# Mutating a minibinder against TsaE

The target is tRNA threonylcarbamoyladenosine biosynthesis protein TsaE from Acidobacteriota.

Target sequence: MSDDVFAQLLSSDEWVTHTPEQTFNLGVRIGERLTGGEILLLDGPLGAGKTVFVKGVAAGLGMAEDEVTSPSFTLVNVYTDGLVTLYHLDLYRLNEGAHAAQTVGLDEMLSDETAVIIIEWAGRLKNYPLPEPSVWNVSITGDGDAPRRIILSNAPDAKSEEGCNFPA

Starting minibinder: MIRYDESGRVKLTVGDDEVEVEVPNDPDDLLAAMRLMRRFVYPHRDLSEAQMEGLRREYRRVRRMLKAQ

Computed backbone of the complex, before any changes:
């Protein structure tokens, strides 16, 4: 038994990780809390460990994490080997607003109430409507050899909602 | 279909096949049941198509029960 493989908990939804393995294992624990239908808006600089975190989430959803790769060039990667579908999107290259959503087929993804959607560069969507109670912000900060700080919050904390509570 | 016995154990019936998993019998632990179904799929990637279809159906049903609370 080794605590070296787990992230350090700072508060109910805030962690520190010191290694990629810890970032992966945090992803696993967060993925295990998901039931389907969640939208994760993943924010963090290049090299922060976003893909490592998504591999963990996929494993927590019961999927083969070794096939998870960055969607920077593909725009959309789809994983269907579990009990729900996981969509992993990177909107960096897309024009803003409804054009970005239309290009990736976001409305079709949203129509599957159990799909999990992870979106990088979600700012490209501007005010495109998302089901706000299902939206989670995931912030990963840190680079190089420094520890990573990872914060998970529901979209009401992101200025766009009133009175929603975090479902467990 | 998920059924609870009197000891708190659960049998999963998926398509024509039946698998047994141990889950809490507490209705408030629907999330735990969903996690166990996902754990059963991975790393047990040798499930038949019928088993997978049944598990997806039961997963969606349990999820709907959870969200109705």
């Amino acid at each position: 038994m080794s605590d070296d493989v787990f992230a350090q908990l700072l508060s109910s939804d805030e962690w520190v990780t010191h290694t990629p393995e810890q970032t992966f294992n945090l992803g696993v624990r967060i993925g295990e809390r998901l039931t389907g239908g969640e939208i994760l808006l993943l924010d963090g600089p290049l090299g922060a460990g976003k893909t490592v975190f998504v591999k963990g989430v996929a494993a927590g959803l019961g999927m083969a994490e070794d096939e998870v790769t960055s969607p920077s060039f593909t725009l959309v990667n789809v994983y269907t080997d579990g009990l729900v579908t996981l969509y992993h999107l990177d909107l960096y290259r897309l024009n803003e607003g409804a054009h970005a959503a239309q290009t990736v087929g976001l409305d079709e993804m949203l129509s599957d109430e159990t799909a999990v959607i992870i979106i990088e560069w979600a700012g490209r969507l501007k005010n495109y409507p998302l089901p706000e109670p299902s939206v989670w912000n995931v912030s990963i900060t840190g680079d190089g050899d420094a520890p990573r700080r990872i914060i998970l919050s529901n979209a009401p904390d992101a200025k766009s909602e009133e009175g929603c509570n975090f479902p467990a | 279909m998920i059924r609870y016995d009197e000891s708190g154990r659960v049998k999963l019936t998926v398509g024509d096949d039946e698998v047994e998993v141990e889950v809490p019998n507490d209705p408030d632990d629907l999330l735990a049941a969903m996690r166990l179904m996902r754990r059963f799929v991975y790393p047990h990637r040798d499930l038949s198509e019928a088993q997978m279809e049944g598990l997806r159906r039961e997963y969606r049903r349990v999820r709907r029960m959870l969200k109705a609370q």

All structures and binding changes here are computed predictions, unconfirmed by measurement.

## L31R+R38Y+P43E

Q: How would L31R+R38Y+P43E change the interaction with the target?

A: It is predicted to strengthen it greatly, and this variant becomes the working design. In binder helix 1, Arg38 hydrogen-bonds to the backbone of target Glu32 and Leu34 and touches Leu61. Tyr38 keeps the Leu34 bond and rests against target Glu32, Leu34, Gly60, Leu61 and Leu83, a largely nonpolar patch that plausibly suits a ring. Binder Arg31, like the leucine before it, only grazes the target, and position 43 makes no lasting contact. No mutation can take sole credit.

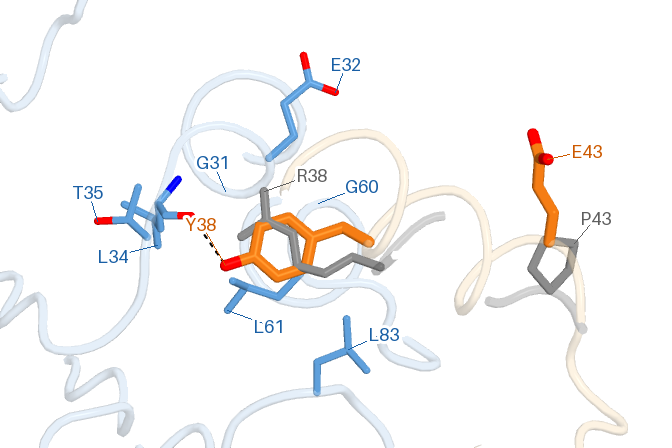
R38Y and P43E, with old side chains gray, new ones orange, and target residues including Glu32, Leu34 and Leu61 blue. The close-ups each come from a single predicted structure, whose polar contacts are dashed; the text follows the consensus of the predictions, so the two can differ.

## D16P+N25D

Q: Would dropping D16P+N25D from the panel mean missing a better binder?

A: Yes, keep it; predicted binding is far better, and both mutations join the working design. Neither binder loop position holds a target contact before or after, so contacts do not explain the gain. Proline may stiffen its loop, but that is conjecture.

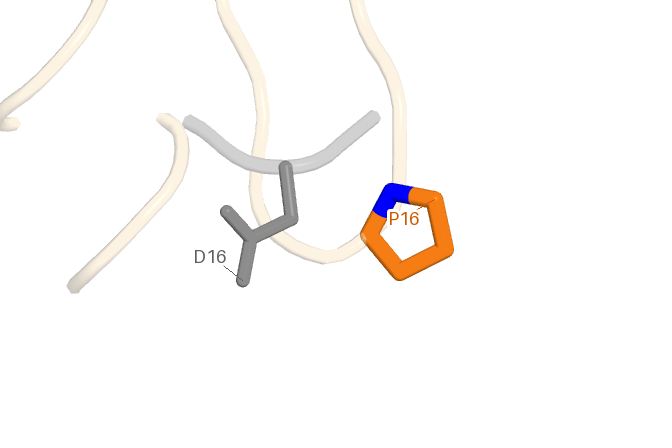
D16P, with the old binder laid onto the new pose and no target residue near enough to draw.

## R56D+R60Y

Q: True or false: R56D+R60Y would cost the binder some of its binding.

A: True; the predicted loss is large, and the working design stands. In binder helix 2, Arg56 hydrogen-bonds to the backbone of target Thr80 and Gly82, and Arg60 to target Thr114. The variant cannot be placed reliably, so its contacts are unknown. Aspartate cannot donate hydrogen bonds as arginine does, which may contribute.

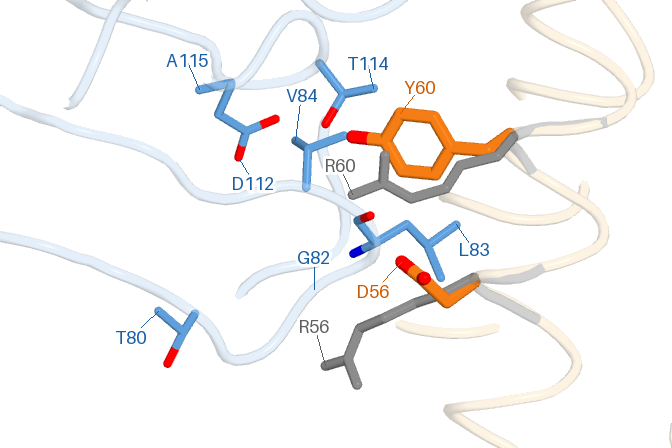
R56D+R60Y laid onto the earlier pose, near target Thr80, Gly82 and Thr114.

## V41A+L55A

Q: What would V41A+L55A do to the interaction?

A: It is expected to weaken it sharply, so neither mutation is kept. Binder position 41 in helix 1 still meets target Leu83, and position 55 in helix 2 still brushes it. However, binder Arg45 loses its links to target Gly62 and Asp81, and binder Met52 leaves target Gly82. The smaller alanines may give these neighbors less support.

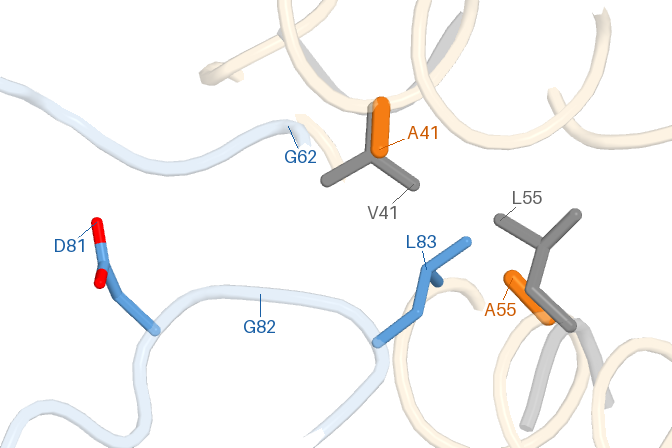
V41A+L55A beside target Gly62, Asp81, Gly82 and Leu83.

## P16D+Y42R

Q: Would leaving out P16D+Y42R mean overlooking a better binder?

A: No, drop it; computed binding declines steeply. Binder Tyr42 in helix 1 lies against target Ala59, Gly62, Met63 and Glu65, hydrogen-bonding to the last. Arg42 gains a salt bridge to target Glu32 but gives up Met63 and Glu65. That may be a poor exchange, although removing the binder's loop proline could also matter.

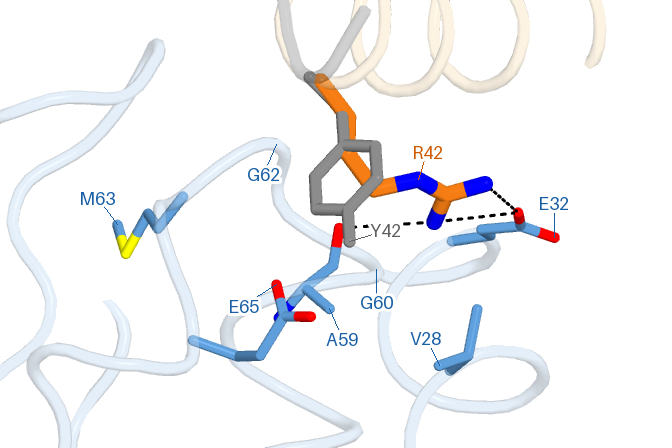
Y42R among target Glu32, Ala59, Gly62, Met63 and Glu65.

## Y42F+R63Q

Q: True or false: Y42F+R63Q would reduce binding.

A: True; much of the modelled binding is lost, and the variant is set aside. Lacking the hydroxyl, binder Phe42 has no bond to target Glu65 and only skims Gly62. In helix 2, binder Arg63 hydrogen-bonds to the backbone of target Thr35, Gly36 and Glu113, while the shorter Gln63 keeps only the Thr35 bond. Binder Tyr38 also loses target Glu32 and Leu34. Either mutation could be responsible.

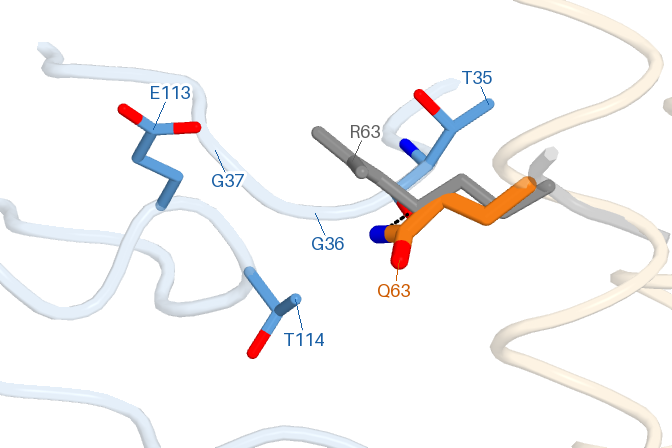
R63Q beside target Thr35, Gly36, Glu113 and Thr114.

## M34T+Y42V+R56W

Q: How would M34T+Y42V+R56W affect the interaction?

A: It is predicted to weaken it severely, leaving the working design unchanged. The mutations replace binder Met34, which leans on target Thr35 from helix 1, along with the Tyr42 ring and the backbone-binding Arg56. No dependable bound arrangement emerges. Threonine and valine may be too short, and tryptophan too bulky.

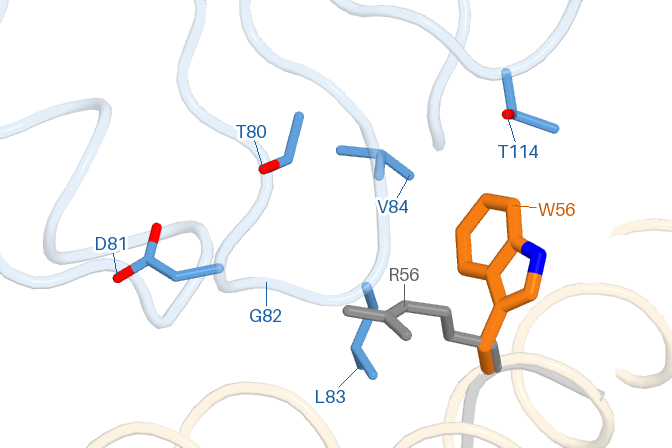
R56W laid onto the earlier pose, near target Thr80, Gly82 and Leu83.

## L55I+L66Q

Q: If L55I+L66Q left the panel, would a better binder go with it?

A: No, let it go; predicted binding falls a long way. In helix 2, binder Ile55 engages target Leu83 more than Leu55 does, but Gln66 retains little of Leu66's contact with target Thr35. Losing that nonpolar contact may be costly, and isoleucine also favors helices less than leucine.

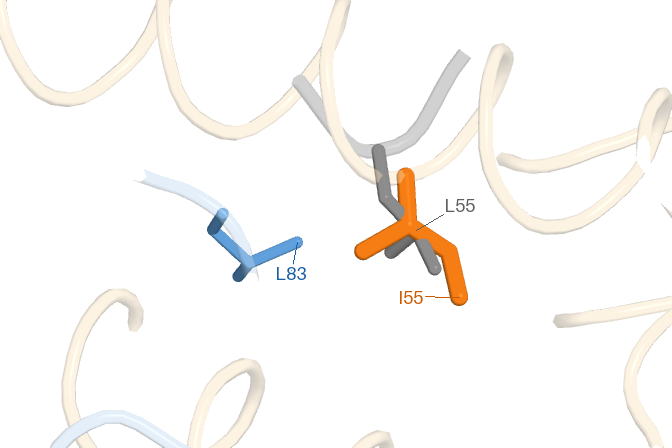
L55I next to target Leu83.

## R31K+Y38W+L66H

Q: True or false: R31K+Y38W+L66H would sacrifice some binding.

A: True; the computed loss is large, so nothing is carried forward. Binder Trp38 touches target Leu61, Leu83 and Val84 but lacks tyrosine's bond to the Leu34 backbone, suggesting that a ring alone is not enough. Binder His66 loses target Thr35, while position 31 stays out of steady contact. Binder Tyr42 and Arg45 also lose target Glu65 and Asp81, respectively.

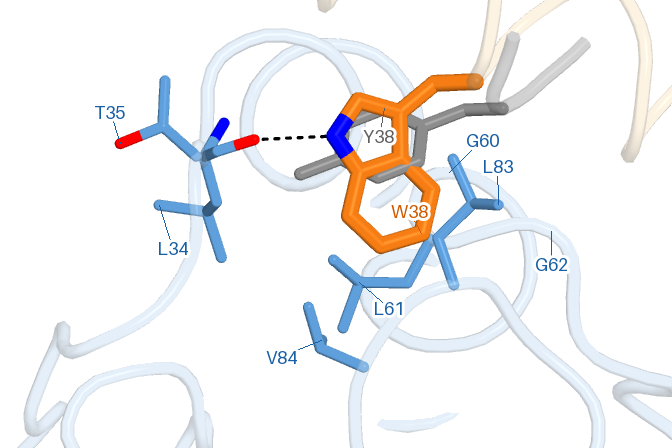
Y38W among target Leu34, Leu61, Leu83 and Val84.

## M37F+V41A

Q: How would M37F+V41A change the interaction?

A: It is expected to weaken it greatly, and the pair is discarded. In helix 1, binder position 37 still grazes target Leu83 and position 41 still rests on it. Binder Arg45 and Leu55 even gain contacts, so the interface offers no clear explanation. V41A has now appeared in two unfavorable variants, though never alone.

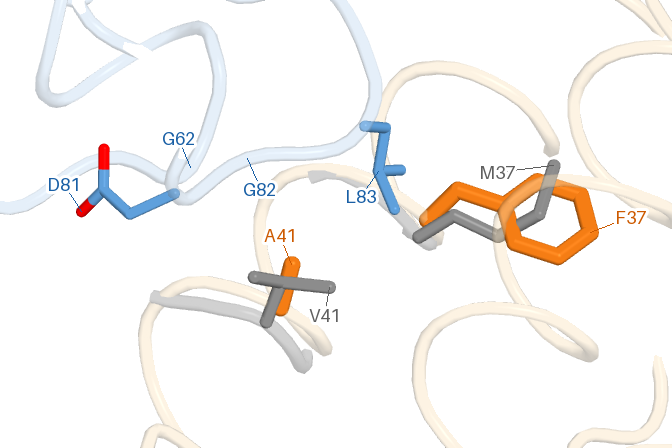
M37F+V41A near target Gly62, Asp81, Gly82 and Leu83.

## Y42P+R63H

Q: Would skipping Y42P+R63H mean missing a better binder?

A: No, skip it; predicted binding declines. Of tyrosine's partners, binder Pro42 keeps only target Gly62, and proline may strain the helix. Binder His63 still touches target Gly36 and Glu113 but hydrogen-bonds only to the Thr35 backbone. A new salt bridge from binder Arg39 to target Glu32 apparently does not make up the difference.

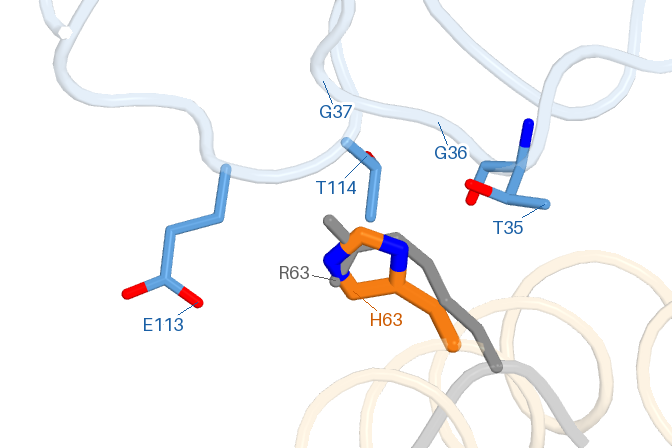
R63H beside target Thr35, Gly36, Glu113 and Thr114.

## M52T+L55K

Q: True or false: M52T+L55K would cost some binding.

A: True; predicted binding is far weaker, and the working design stays. In helix 2, binder Met52 covers target Gly82, and Leu55 sits at the edge of target Leu83. The variant's placement is uncertain, but a short polar group and a charge probably suit this nonpolar spot poorly.

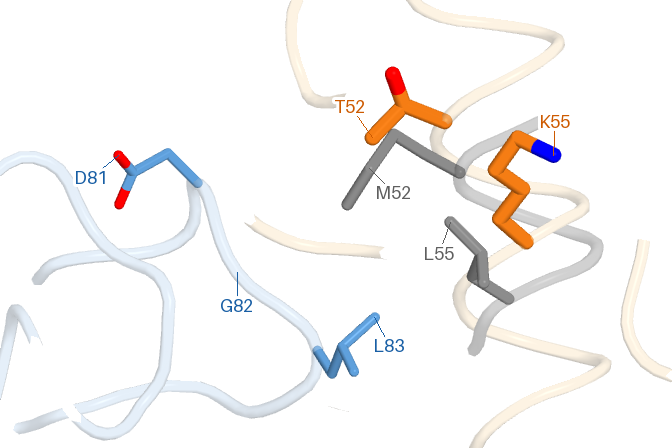
M52T+L55K laid onto the earlier pose, beside target Asp81, Gly82 and Leu83.

## G15R+D28E+Y38R

Q: What effect would G15R+D28E+Y38R have on the interaction?

A: It is modelled as much weaker, so these mutations are not adopted. Binder positions 15, in a loop, and 28, in helix 1, have no stable target contact either way. The restored Arg38 keeps only target Leu61, and binder Arg45 loses target Gly62 and Asp81. This fits a preference for Tyr38 without isolating it.

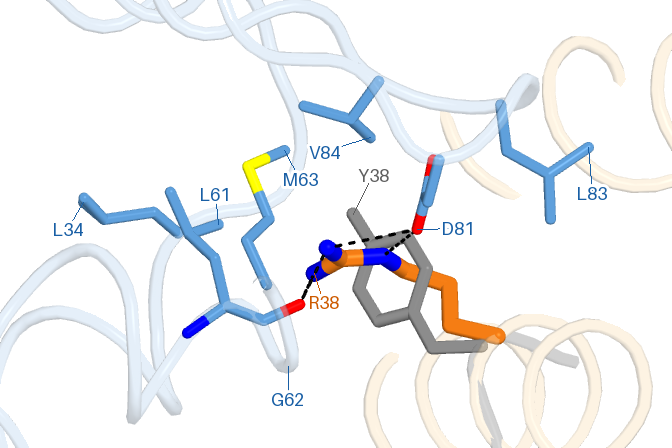
Y38R near target Leu34, Leu61 and Leu83, with the old binder laid onto the new pose.

## R31S+Y42M+R60T

Q: Would cutting R31S+Y42M+R60T from the panel forfeit a better binder?

A: No, cut it; expected binding drops heavily. Binder Met42, with neither ring nor hydroxyl, reaches only target Gly62. Binder Thr60 loses arginine's hydrogen bond to target Thr114, probably for lack of length. Position 31 again holds no contact, while binder Tyr38 loses some packing.

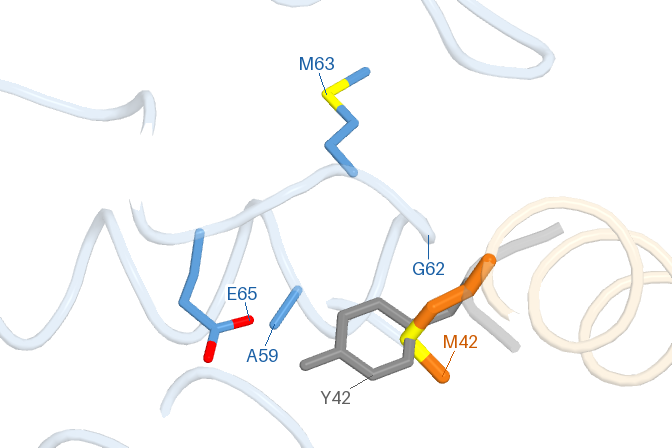
Y42M beside target Ala59, Gly62, Met63 and Glu65.

## R35F+R56E

Q: True or false: R35F+R56E would weaken binding.

A: True; the predicted cost is large, and neither mutation stays. Binder Arg35 in helix 1 lies against target Glu32, an acidic neighbor unlikely to favor phenylalanine. Binder Glu56, like aspartate earlier, cannot donate arginine's bonds to the target backbone. Both explanations are tentative because the variant has no trustworthy bound structure.

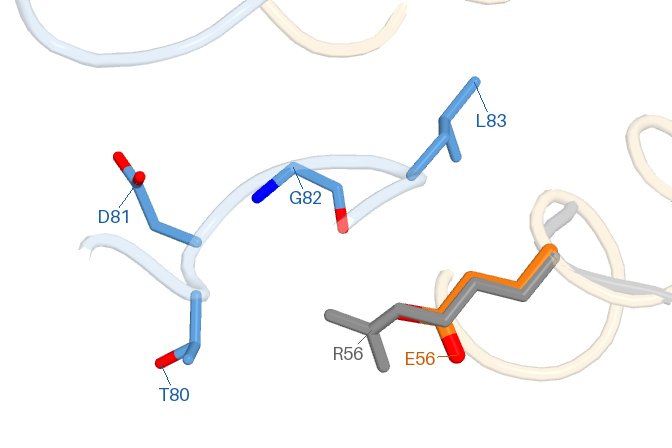
R56E laid onto the earlier pose, near target Thr80, Asp81, Gly82 and Leu83.

## V41G+R45I

Q: How would V41G+R45I alter the interaction?

A: It is predicted to weaken it greatly, so the working design is retained. Binder Gly41 has no side chain to offer target Leu83 and may loosen helix 1. In the following loop, Ile45 cannot reproduce Arg45's salt bridge to target Asp81 or its bond to the Gly62 backbone. Where this variant would sit is unresolved.

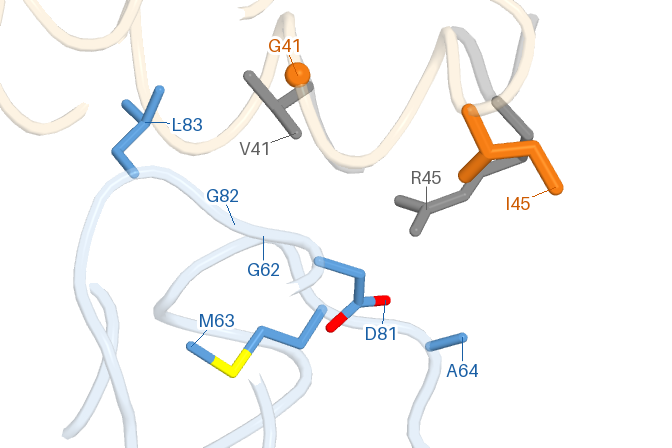
V41G+R45I laid onto the earlier pose, near target Gly62, Asp81 and Leu83.

## L31R+R38Y+P43E+D16P+N25D

The best design overall combines the first two variants and is predicted to bind far better than the start, with a confidently modelled interface.

Final sequence: MIRYDESGRVKLTVGPDEVEVEVPDDPDDLRAAMRLMYRFVYEHRDLSEAQMEGLRREYRRVRRMLKAQ

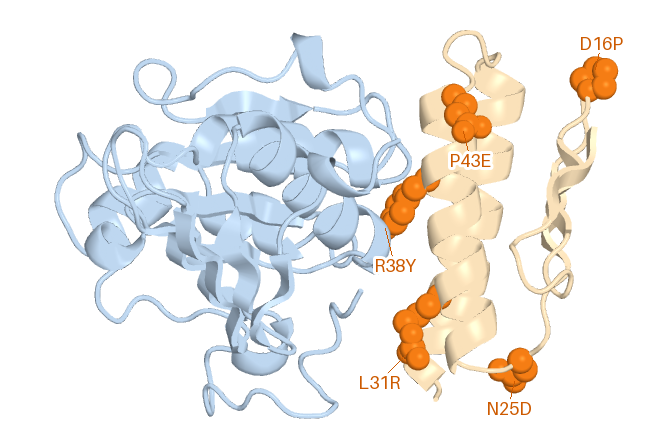
The final complex, with the target pale blue, the binder pale orange and side chains that differ from the start as orange spheres.

## What this target wants

The predictions favor two helices that surround target Leu83 with nonpolar groups and donate hydrogen bonds to nearby target backbone. Because mutations always come in groups here, each positional preference is an inference.

In binder helix 1, they favor tyrosines at 38 and 42, which combine broad packing with hydrogen bonds to target Leu34 and Glu65, respectively. Binder Val41, Met52 and Tyr59 cover the target stretch from Gly82 to Val84, while binder Met34 and Leu66 flank target Thr35.

Long hydrogen-bond donors carry much of the rest: binder Arg45 to target Gly62 and Asp81, Arg56 to target Thr80 and Gly82, Arg60 to target Thr114, and Arg63 to target Thr35, Gly36 and Glu113. Away from the interface, binder Pro16 and Asp25 are favored as a pair.

The predictions argue against replacing Tyr38 or Tyr42, even with another aromatic, shrinking Val41, making binder positions 52, 55 or 66 polar, or exchanging those arginines for shorter, acidic or aromatic side chains.